A protein surface crowded with charged and polar side chains poses a chemical problem: water already solvates it well, so a binder must make up for the interactions it displaces. The site considered here, on the bacterial killer suppression protein HigA, is such a surface, with helices rich in lysine and arginine flanking a short polar loop.

The target sequence is: MEISYKNRKLEKQLTDPKEMAKAFEQLARKVNQRLKDLTDADTLAIMRTIPAAKCHELTGNRKGELAVDVSGNYRMIFEPNHDPKPKKDDGSLNWEQVTKIQINEIEDYH

The starting design, a 92-residue minibinder, is: MKNLNKKEREILDSFKKFYRVNFKEAEKDKEKGDKYDPNEVKELFLALVAYRIDEVGREKVLKLLKEFYEEIKDEMNEDDRKFIEELIKELQ

Here is the predicted structure of the unmutated complex.
């Protein structure tokens, strides 16, 4: 998919090896692997075929965002980067039509 | 008897943790069908080393890399030992 970043700090961390190592240290490889999984996926629907990613939509006050697992305690948060967002007839997100995403953060979620 | 300050111990621990998680555990990821590129792991380790050189200087990082190697070399395969030994030689 086409990848954009919420801010320049995050873009540097995810595209510059030294910044990635500084920010994520031992997690850097898993962060990079999930970023490659998202980049290589033609649509969001492909992420369902990657069990280790555990890609899913968030609920409540985070509705509209999605997550993939980085490790047992960390996840990468992103959202579809479409206007309007692709939806099915029932109003749910149409994963097969998401081709652009914005990465918002990598977070510790316990 | 080695007296490492807090920062030096953090750096030494970061090298050990990076190795155990990314070099040693990477064989499990390959067996699970995850992508594994040993050159990518080595490049990320070199980036960590470069970051630490910027932070505390080359001479201190060289000392900590030598301590890291002596503590963990029995956990390493031949390719990993060769990689770390060559890195230490290049930094001397």
């Amino acid at each position: 998919m086409e990848i954009s970043y919420k801010n320049r700090k995050l873009e540097k961390q995810l595209t510059d090896p030294k910044e990635m190592a500084k920010a994520f240290e031992q997690l850097a490889r898993k962060v990079n692997q999930r970023l490659k999984d998202l980049t290589d996926a033609d649509t969001l629907a492909i992420m369902r075929t990657i069990p280790a990613a555990k890609c899913h939509e968030l609920t409540g006050n985070r509705k509209g965002e999605l997550a993939v697992d980085v490790s047992g305690n960390y996840r990468m948060i992103f959202e579809p980067n479409h206007d309007p967002k692709p939806k099915k007839d029932d109003g749910s997100l149409n994963w097969e039509q998401v081709t652009k995403i914005q990465i918002n953060e990598i977070e510790d979620y316990h | 008897m080695k007296n490492l300050n807090k920062k030096e111990r953090e750096i030494l621990d970061s090298f050990k943790k990076f190795y155990r998680v990314n070099f040693k555990e990477a064989e499990k990821d390959k067996e699970k069908g995850d992508k594994y590129d040993p050159n990518e792991v080595k490049e990320l380790f070199l980036a960590l080393v470069a970051y630490r050189i910027d932070e505390v200087g080359r001479e201190k990082v060289l000392k900590l890399l030598k301590e890291f190697y002596e503590e963990i070399k029995d956990e390493m395969n031949e390719d990993d030992r060769k990689f770390i030994e060559e890195l230490i030689k290049e930094l001397q």

Every structure and every effect on binding described here is computed rather than measured. Mutations are always in the binder, and each mutant is made from and compared with the baseline, the best design so far.

The first mutant changes Ala47 to Glu and Asp54 to Glu, both in helix 2. Ala47 rests against target Pro17, and Asp54 forms a salt bridge with target Lys18. The pair is predicted to weaken binding and is dropped. The mutant cannot be placed reliably on the target, so its contacts offer no explanation, and neither mutation can be blamed alone.

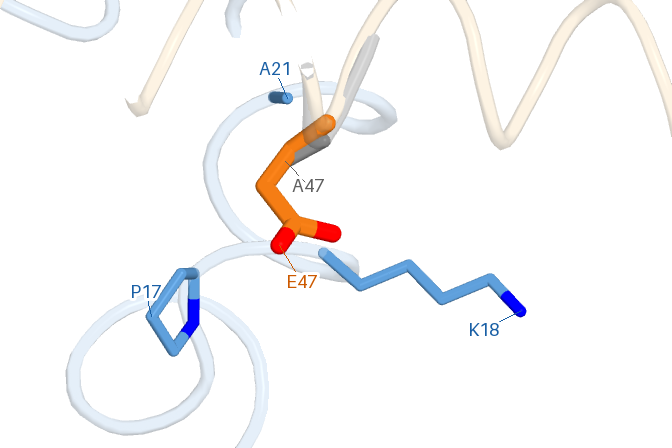
Ala47 to Glu, with the old side chain in gray, the new one in orange, and target Pro17, Lys18 and Ala21 in blue. Dashes in these pictures mark polar contacts in a single prediction; the description keeps to bonds found in a majority of the models.

In helix 1, Phe18 lies against Glu25 of the target loop. On changing Phe18 to Arg, predicted affinity falls, so Phe stays. The arginine hydrogen-bonds to the backbone of that glutamate, but contacts shift elsewhere, and binder Arg52 loses its salt bridge to the same residue. A new positive charge may disturb pairings that already exist.

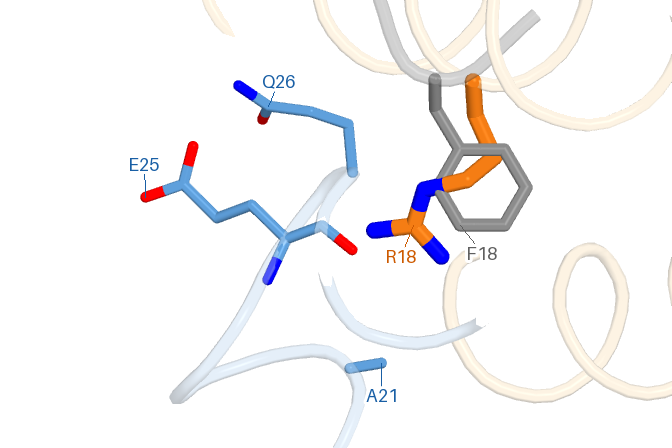
Phe18 to Arg, beside target Ala21, Glu25 and Gln26.

Glu40 to Asp shortens a helix 2 side chain that hydrogen-bonds to target Asn32 and pairs with target Lys36. The mutation is predicted to be tolerated, without a gain, and the baseline stands. Asp loses the hydrogen bond but keeps the salt bridge, which suggests that the charge matters more than the reach.

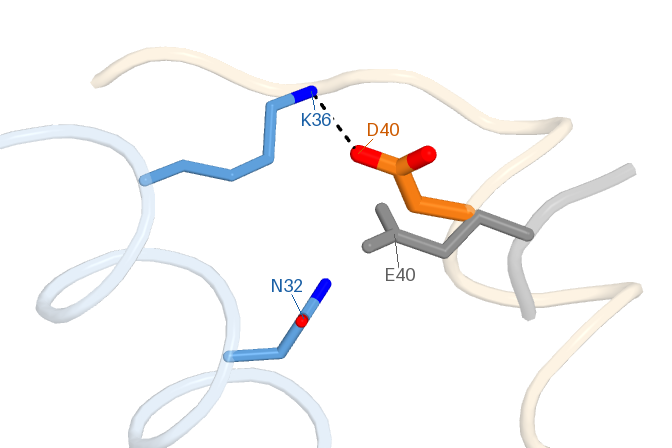
Glu40 to Asp, with target Asn32 and Lys36.

The next mutant combines Lys17 to Arg in helix 1 with Leu48 to Tyr in helix 2. Lys17 leans on target Gln26, while Leu48 only grazes target Ala21. Together they are predicted to strengthen binding, and both enter the baseline. Arg17 makes little contact, whereas Tyr48 lies against target Ala21 and Glu25 and hydrogen-bonds to the latter. A ring tipped with a hydroxyl plausibly suits this partly nonpolar, partly charged patch, although this mutant does not separate the two mutations.

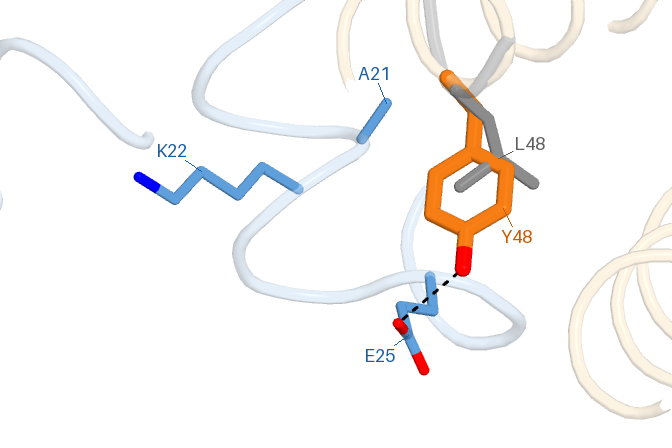
Leu48 to Tyr, near target Ala21, Lys22 and Glu25.

Lys35 to Ala, in the binder loop, comes with Tyr51 to Gln in helix 2. Lys35 has a backbone hydrogen bond with target Arg29, and Tyr51 lies along target Lys18 and Lys22. The combination is predicted to be severely damaging and is discarded. No dependable model of the complex emerges. Aromatic rings can cover the hydrocarbon stems of lysines, so losing Tyr51 is a possible cause, but either mutation could contribute.

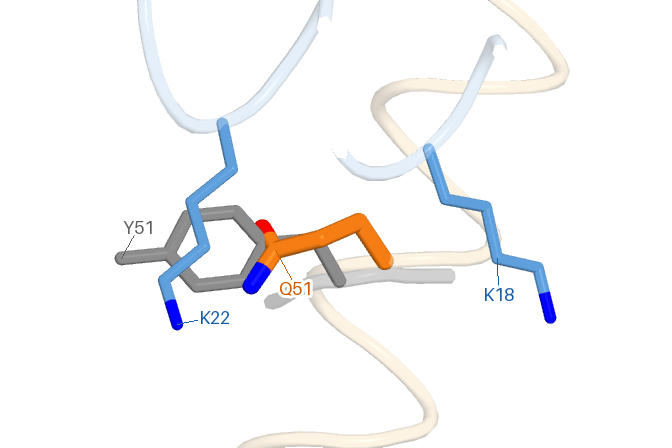
Tyr51 to Gln, with target Lys18 and Lys22.

Arg17 to Gln removes the charge from a residue at the fringe of target Glu25 and Gln26. This is predicted to impair binding, and Arg remains. Gln17 settles against target Gln26 with no other contact changing, so the contacts do not explain the loss.

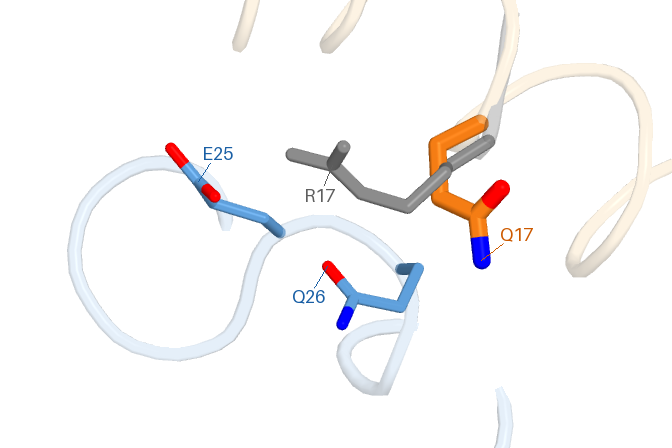
Arg17 to Gln, beside target Glu25 and Gln26.

Binder Asn22, in helix 1, hydrogen-bonds to the backbone of target Glu25 and nestles against target Gln26 and Arg29. With Asn22 to Tyr, predicted affinity falls sharply, and the mutant is set aside. Tyrosine still bonds to the target backbone, at Glu25 and Arg29, but binder Ala26 and Val41 lose contact with target Arg29, and binder Leu44 with target Ala28. The bulky ring probably props the neighboring surfaces apart.

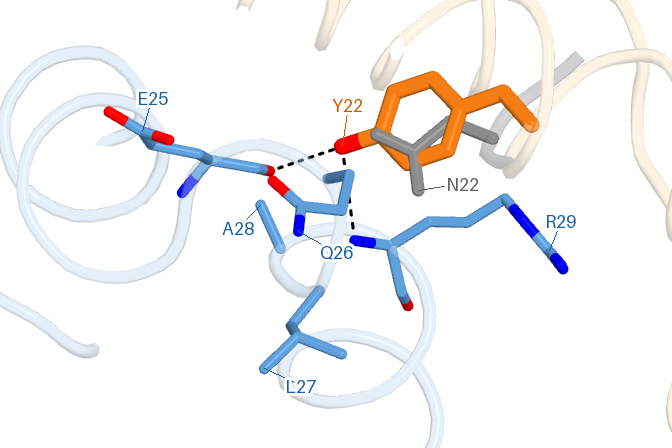
Asn22 to Tyr, with the target stretch from Glu25 to Arg29.

Ala47 to Gly removes a methyl group that touches target Pro17 and Lys18 in the current baseline. The mutation is predicted to be advantageous and is carried forward. Glycine itself hardly meets the target, but binder Glu43 and Leu44 now reach target Pro17, and binder Tyr36 reaches target Arg29 as Leu44 leaves it. Glycine usually costs a helix some stability, and here a closer approach may repay that cost.

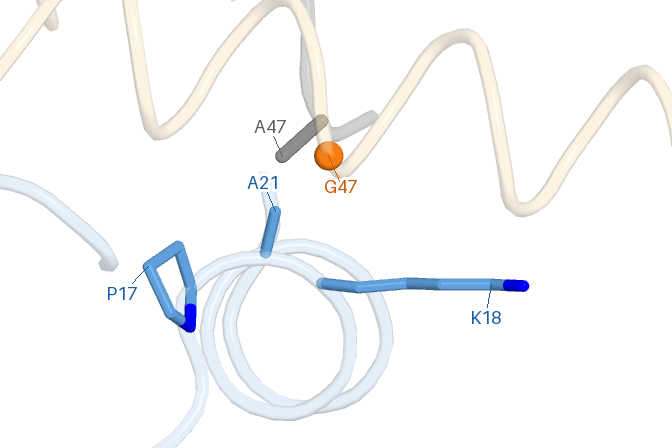
Ala47 to Gly, facing target Pro17, Lys18 and Ala21.

Val21 to Ala trims a helix 1 side chain that sits against target Gln26. Predicted affinity rises, making this the baseline. The alanine keeps that contact, while binder Arg17 gains one with target Gln26 and binder Phe18 extends over target Ala21 and Ala28. The smaller residue seems to let its neighbors fit more closely.

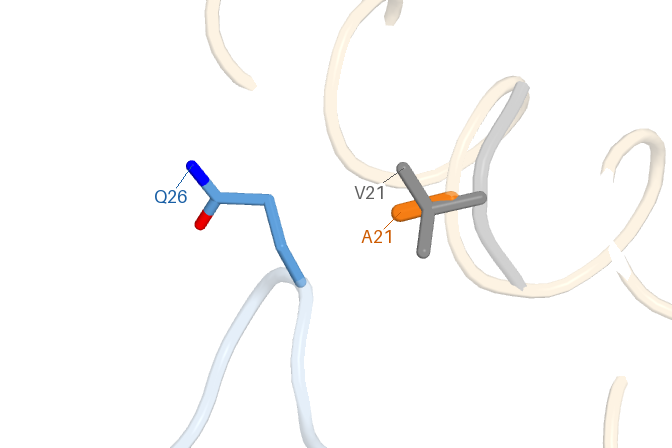
Val21 to Ala, next to target Gln26.

Another mutant returns binder Ala21 to Val and changes Leu44 to Val in helix 2. The alanine touches target Gln26, and the leucine spans target Pro17, Met20, Ala28 and Asn32. These mutations are predicted to weaken binding greatly, and neither is kept. Val44 reaches only target Ala28 and Arg29, Val21 just brushes target Arg29, and binder Phe18 loses its packing. Extra bulk at 21 and shorter reach at 44 may both contribute.

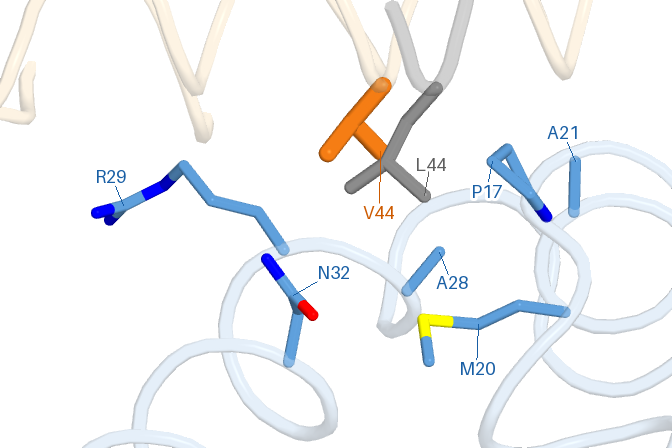
Leu44 to Val, among target Pro17, Met20, Ala28, Arg29 and Asn32.

Asn22 to Thr replaces a residue that now hydrogen-bonds to the target backbone at both Glu25 and Arg29. The change is predicted to be damaging, so Asn stays. Threonine makes neither bond and scarcely reaches target Arg29. Although polar, it is probably too short, and branched too near the backbone, to stand in for the amide.

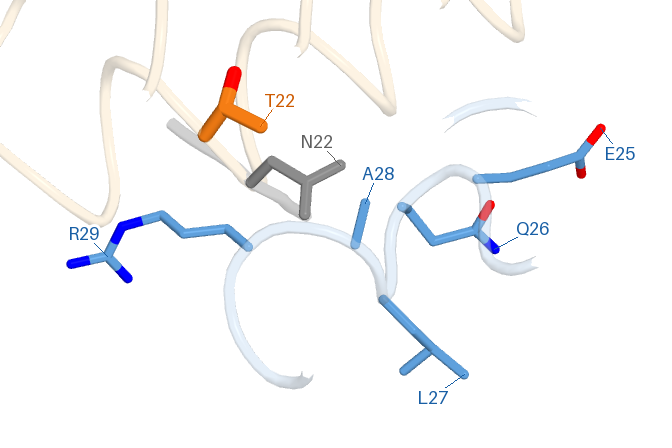
Asn22 to Thr, alongside target Glu25 through Arg29.

Ala26 to Gly, in helix 1, is paired with Glu40 to Asp. Ala26 contacts target Arg29, while Glu40 bonds to target Asn32 and Lys36. The pair is predicted to improve binding, and both mutations join the baseline. Gly26 has only glancing contact with the arginine, and Asp40 keeps both partners. New salt bridges link binder Lys35 to target Asp37, and binder Asp37 to target Lys36, so the smaller residues may let the binder loop settle closer. Asp40 alone is neutral in the starting design, but that different background cannot settle the credit here.

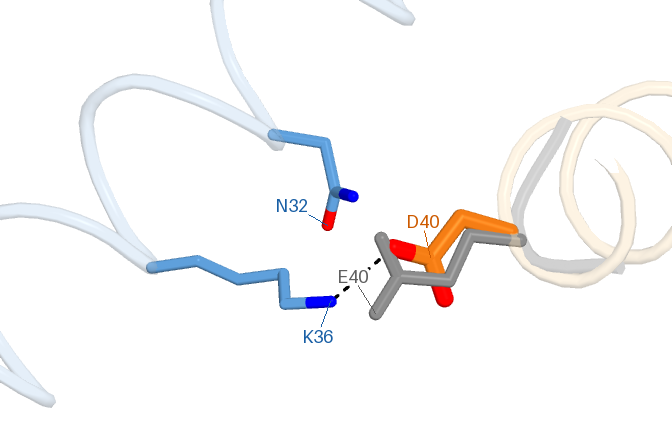
Glu40 to Asp, near target Asn32 and Lys36.

Asn22 to Ile puts a hydrocarbon in place of the amide that bonds to the backbone of target Glu25 and Arg29. A steep fall in predicted affinity follows, and the baseline is unchanged. Isoleucine rests against target Arg29, but its side chain cannot form hydrogen bonds, which likely leaves polar backbone groups without a partner.

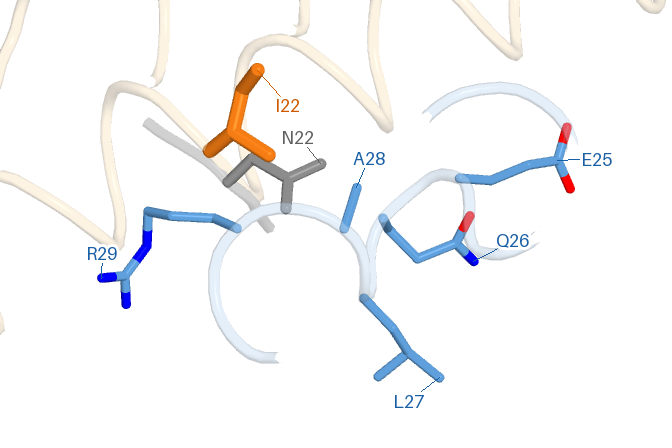
Asn22 to Ile, with target Glu25 through Arg29.

In the binder loop, Lys35 has a backbone hydrogen bond with target Arg29, touches target Gln33 and pairs with target Asp37. Changing Lys35 to Trp leaves predicted affinity about level, and Lys is retained. Tryptophan lies over target Gln33 and Lys36, with a backbone hydrogen bond to the former and a hydrogen bond to target Asp37. These contacts may offset the salt bridges lost at binder positions 35 and 37.

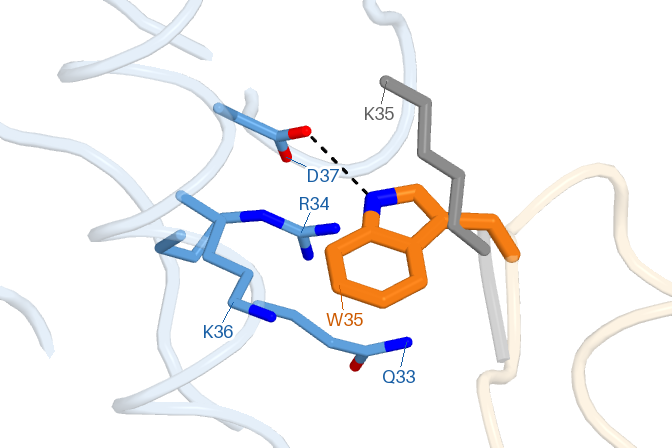
Lys35 to Trp, beside target Gln33, Arg34, Lys36 and Asp37.

Arg17 to Lys is tested with Ile72 to Leu. Arg17 lies against target Gln26, and Ile72, in helix 3, has no lasting contact with the target. The pair is predicted to be neutral and is not adopted. Lys17 keeps the glutamine contact, and Leu72 stays out of the interface. This hints, without proof, that the earlier gain from Arg17 and Tyr48 owes more to the tyrosine.

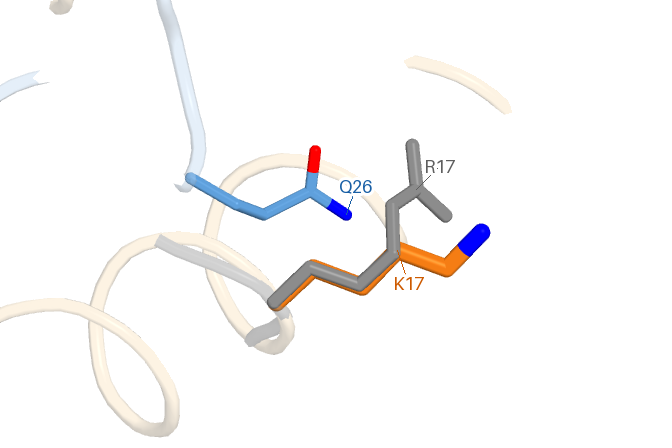
Arg17 to Lys, with target Gln26.

Arg17 to His offers target Gln26 a ring in place of the long chain it touches. Predicted binding hardly changes, and the baseline keeps Arg. Histidine makes the same contact. So does glutamine, which fares worse in an earlier background, and since histidine is mostly uncharged near neutral pH, neither contact nor charge clearly explains the pattern.

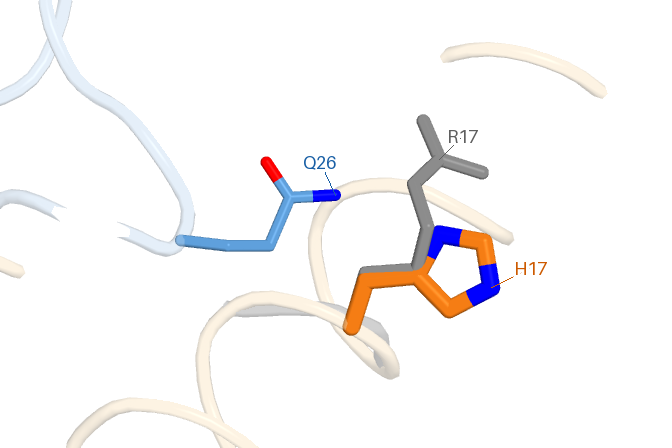
Arg17 to His, next to target Gln26.

Glu43 to Asp shortens a helix 2 residue that rests on target Pro17. It is predicted to be tolerated, though with no benefit to carry forward. Aspartate only skims the proline, suggesting that this contact contributes little.

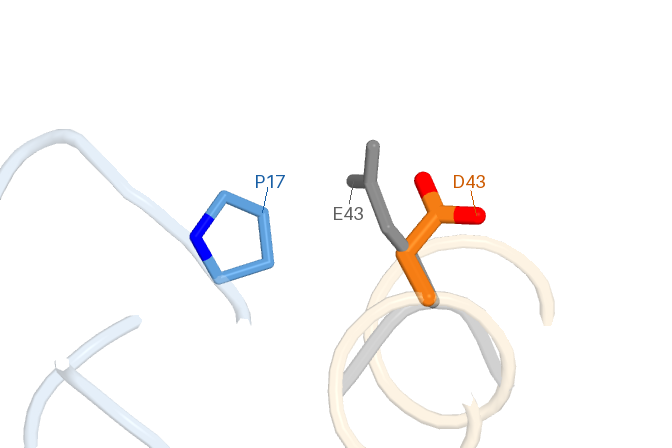
Glu43 to Asp, beside target Pro17.

Asn22 to Asp is combined with Tyr51 to Gln. Asn22 bonds to the backbone of target Glu25 and Arg29, and Tyr51 covers target Lys18 and Lys22. The mutations are predicted to impair binding severely and are rejected. The modelled placement is too uncertain to read contacts from. A charged aspartate cannot donate hydrogen bonds as asparagine does, and glutamine lacks a ring, but their separate effects are unknown.

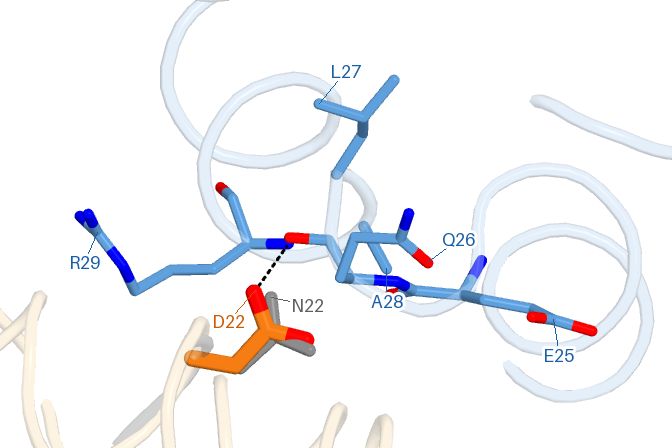
Asn22 to Asp, near target Glu25 through Arg29.

In helix 1, Gly26 to Gln accompanies Asp29 to Gln. Gly26 is just within reach of target Arg29, and Asp29 forms salt bridges with target Arg29 and Lys30. Predicted affinity falls, and the baseline holds. Both glutamines lie against the arginine, but those salt bridges vanish and binder Lys35 loses its target contacts. Lost charge, added bulk or both could be responsible.

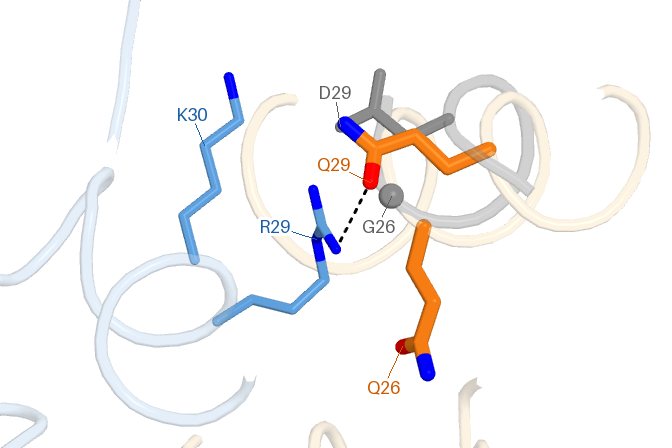
Asp29 to Gln and Gly26 to Gln, with target Arg29 and Lys30.

The best design overall carries Lys17 to Arg, Val21 to Ala, Ala26 to Gly, Glu40 to Asp, Ala47 to Gly and Leu48 to Tyr. It is predicted to bind far better than the starting design, and its interface is modelled with confidence.

Its sequence is: MKNLNKKEREILDSFKRFYRANFKEGEKDKEKGDKYDPNDVKELFLGYVAYRIDEVGREKVLKLLKEFYEEIKDEMNEDDRKFIEELIKELQ

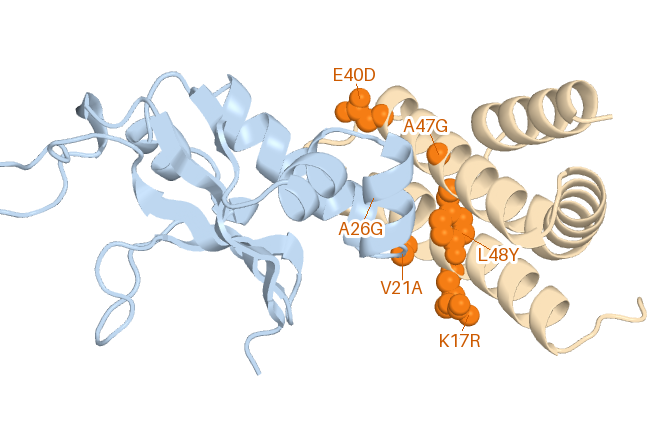
The whole final complex, with the target in pale blue, the binder in pale orange, and side chains that differ from the start as orange spheres.

The predictions favor a binder that fits closely around the target loop and its flanking helices. The clearest preference is for Asn at binder position 22, a compact amide that bonds to the target backbone. Around it, the favored design uses large side chains for packing: Phe18 and Tyr48 on target Ala21 and Glu25, Leu44 on target Pro17, Met20 and Ala28, and Tyr51 along target Lys18 and Lys22. Between these it favors small residues, namely Ala21, Gly47 and possibly Gly26. The evidence for positions 26, 44, 48 and 51 comes only from paired mutations.

The favored design also answers charge with charge. Binder acids at 29, 40 and 54 meet the target's lysines and Arg29, and binder Arg52 meets target Glu25. There is some freedom in the binder at 17 (Arg, Lys or His, though not Gln), 35 (Lys or Trp) and 43 (Glu or Asp). The predictions argue against bulky or beta-branched replacements for Asn22, Arg at 18 and extra bulk at 21 or 47, and, less certainly, against shortening Leu44, removing the ring at 51 or neutralizing Asp29.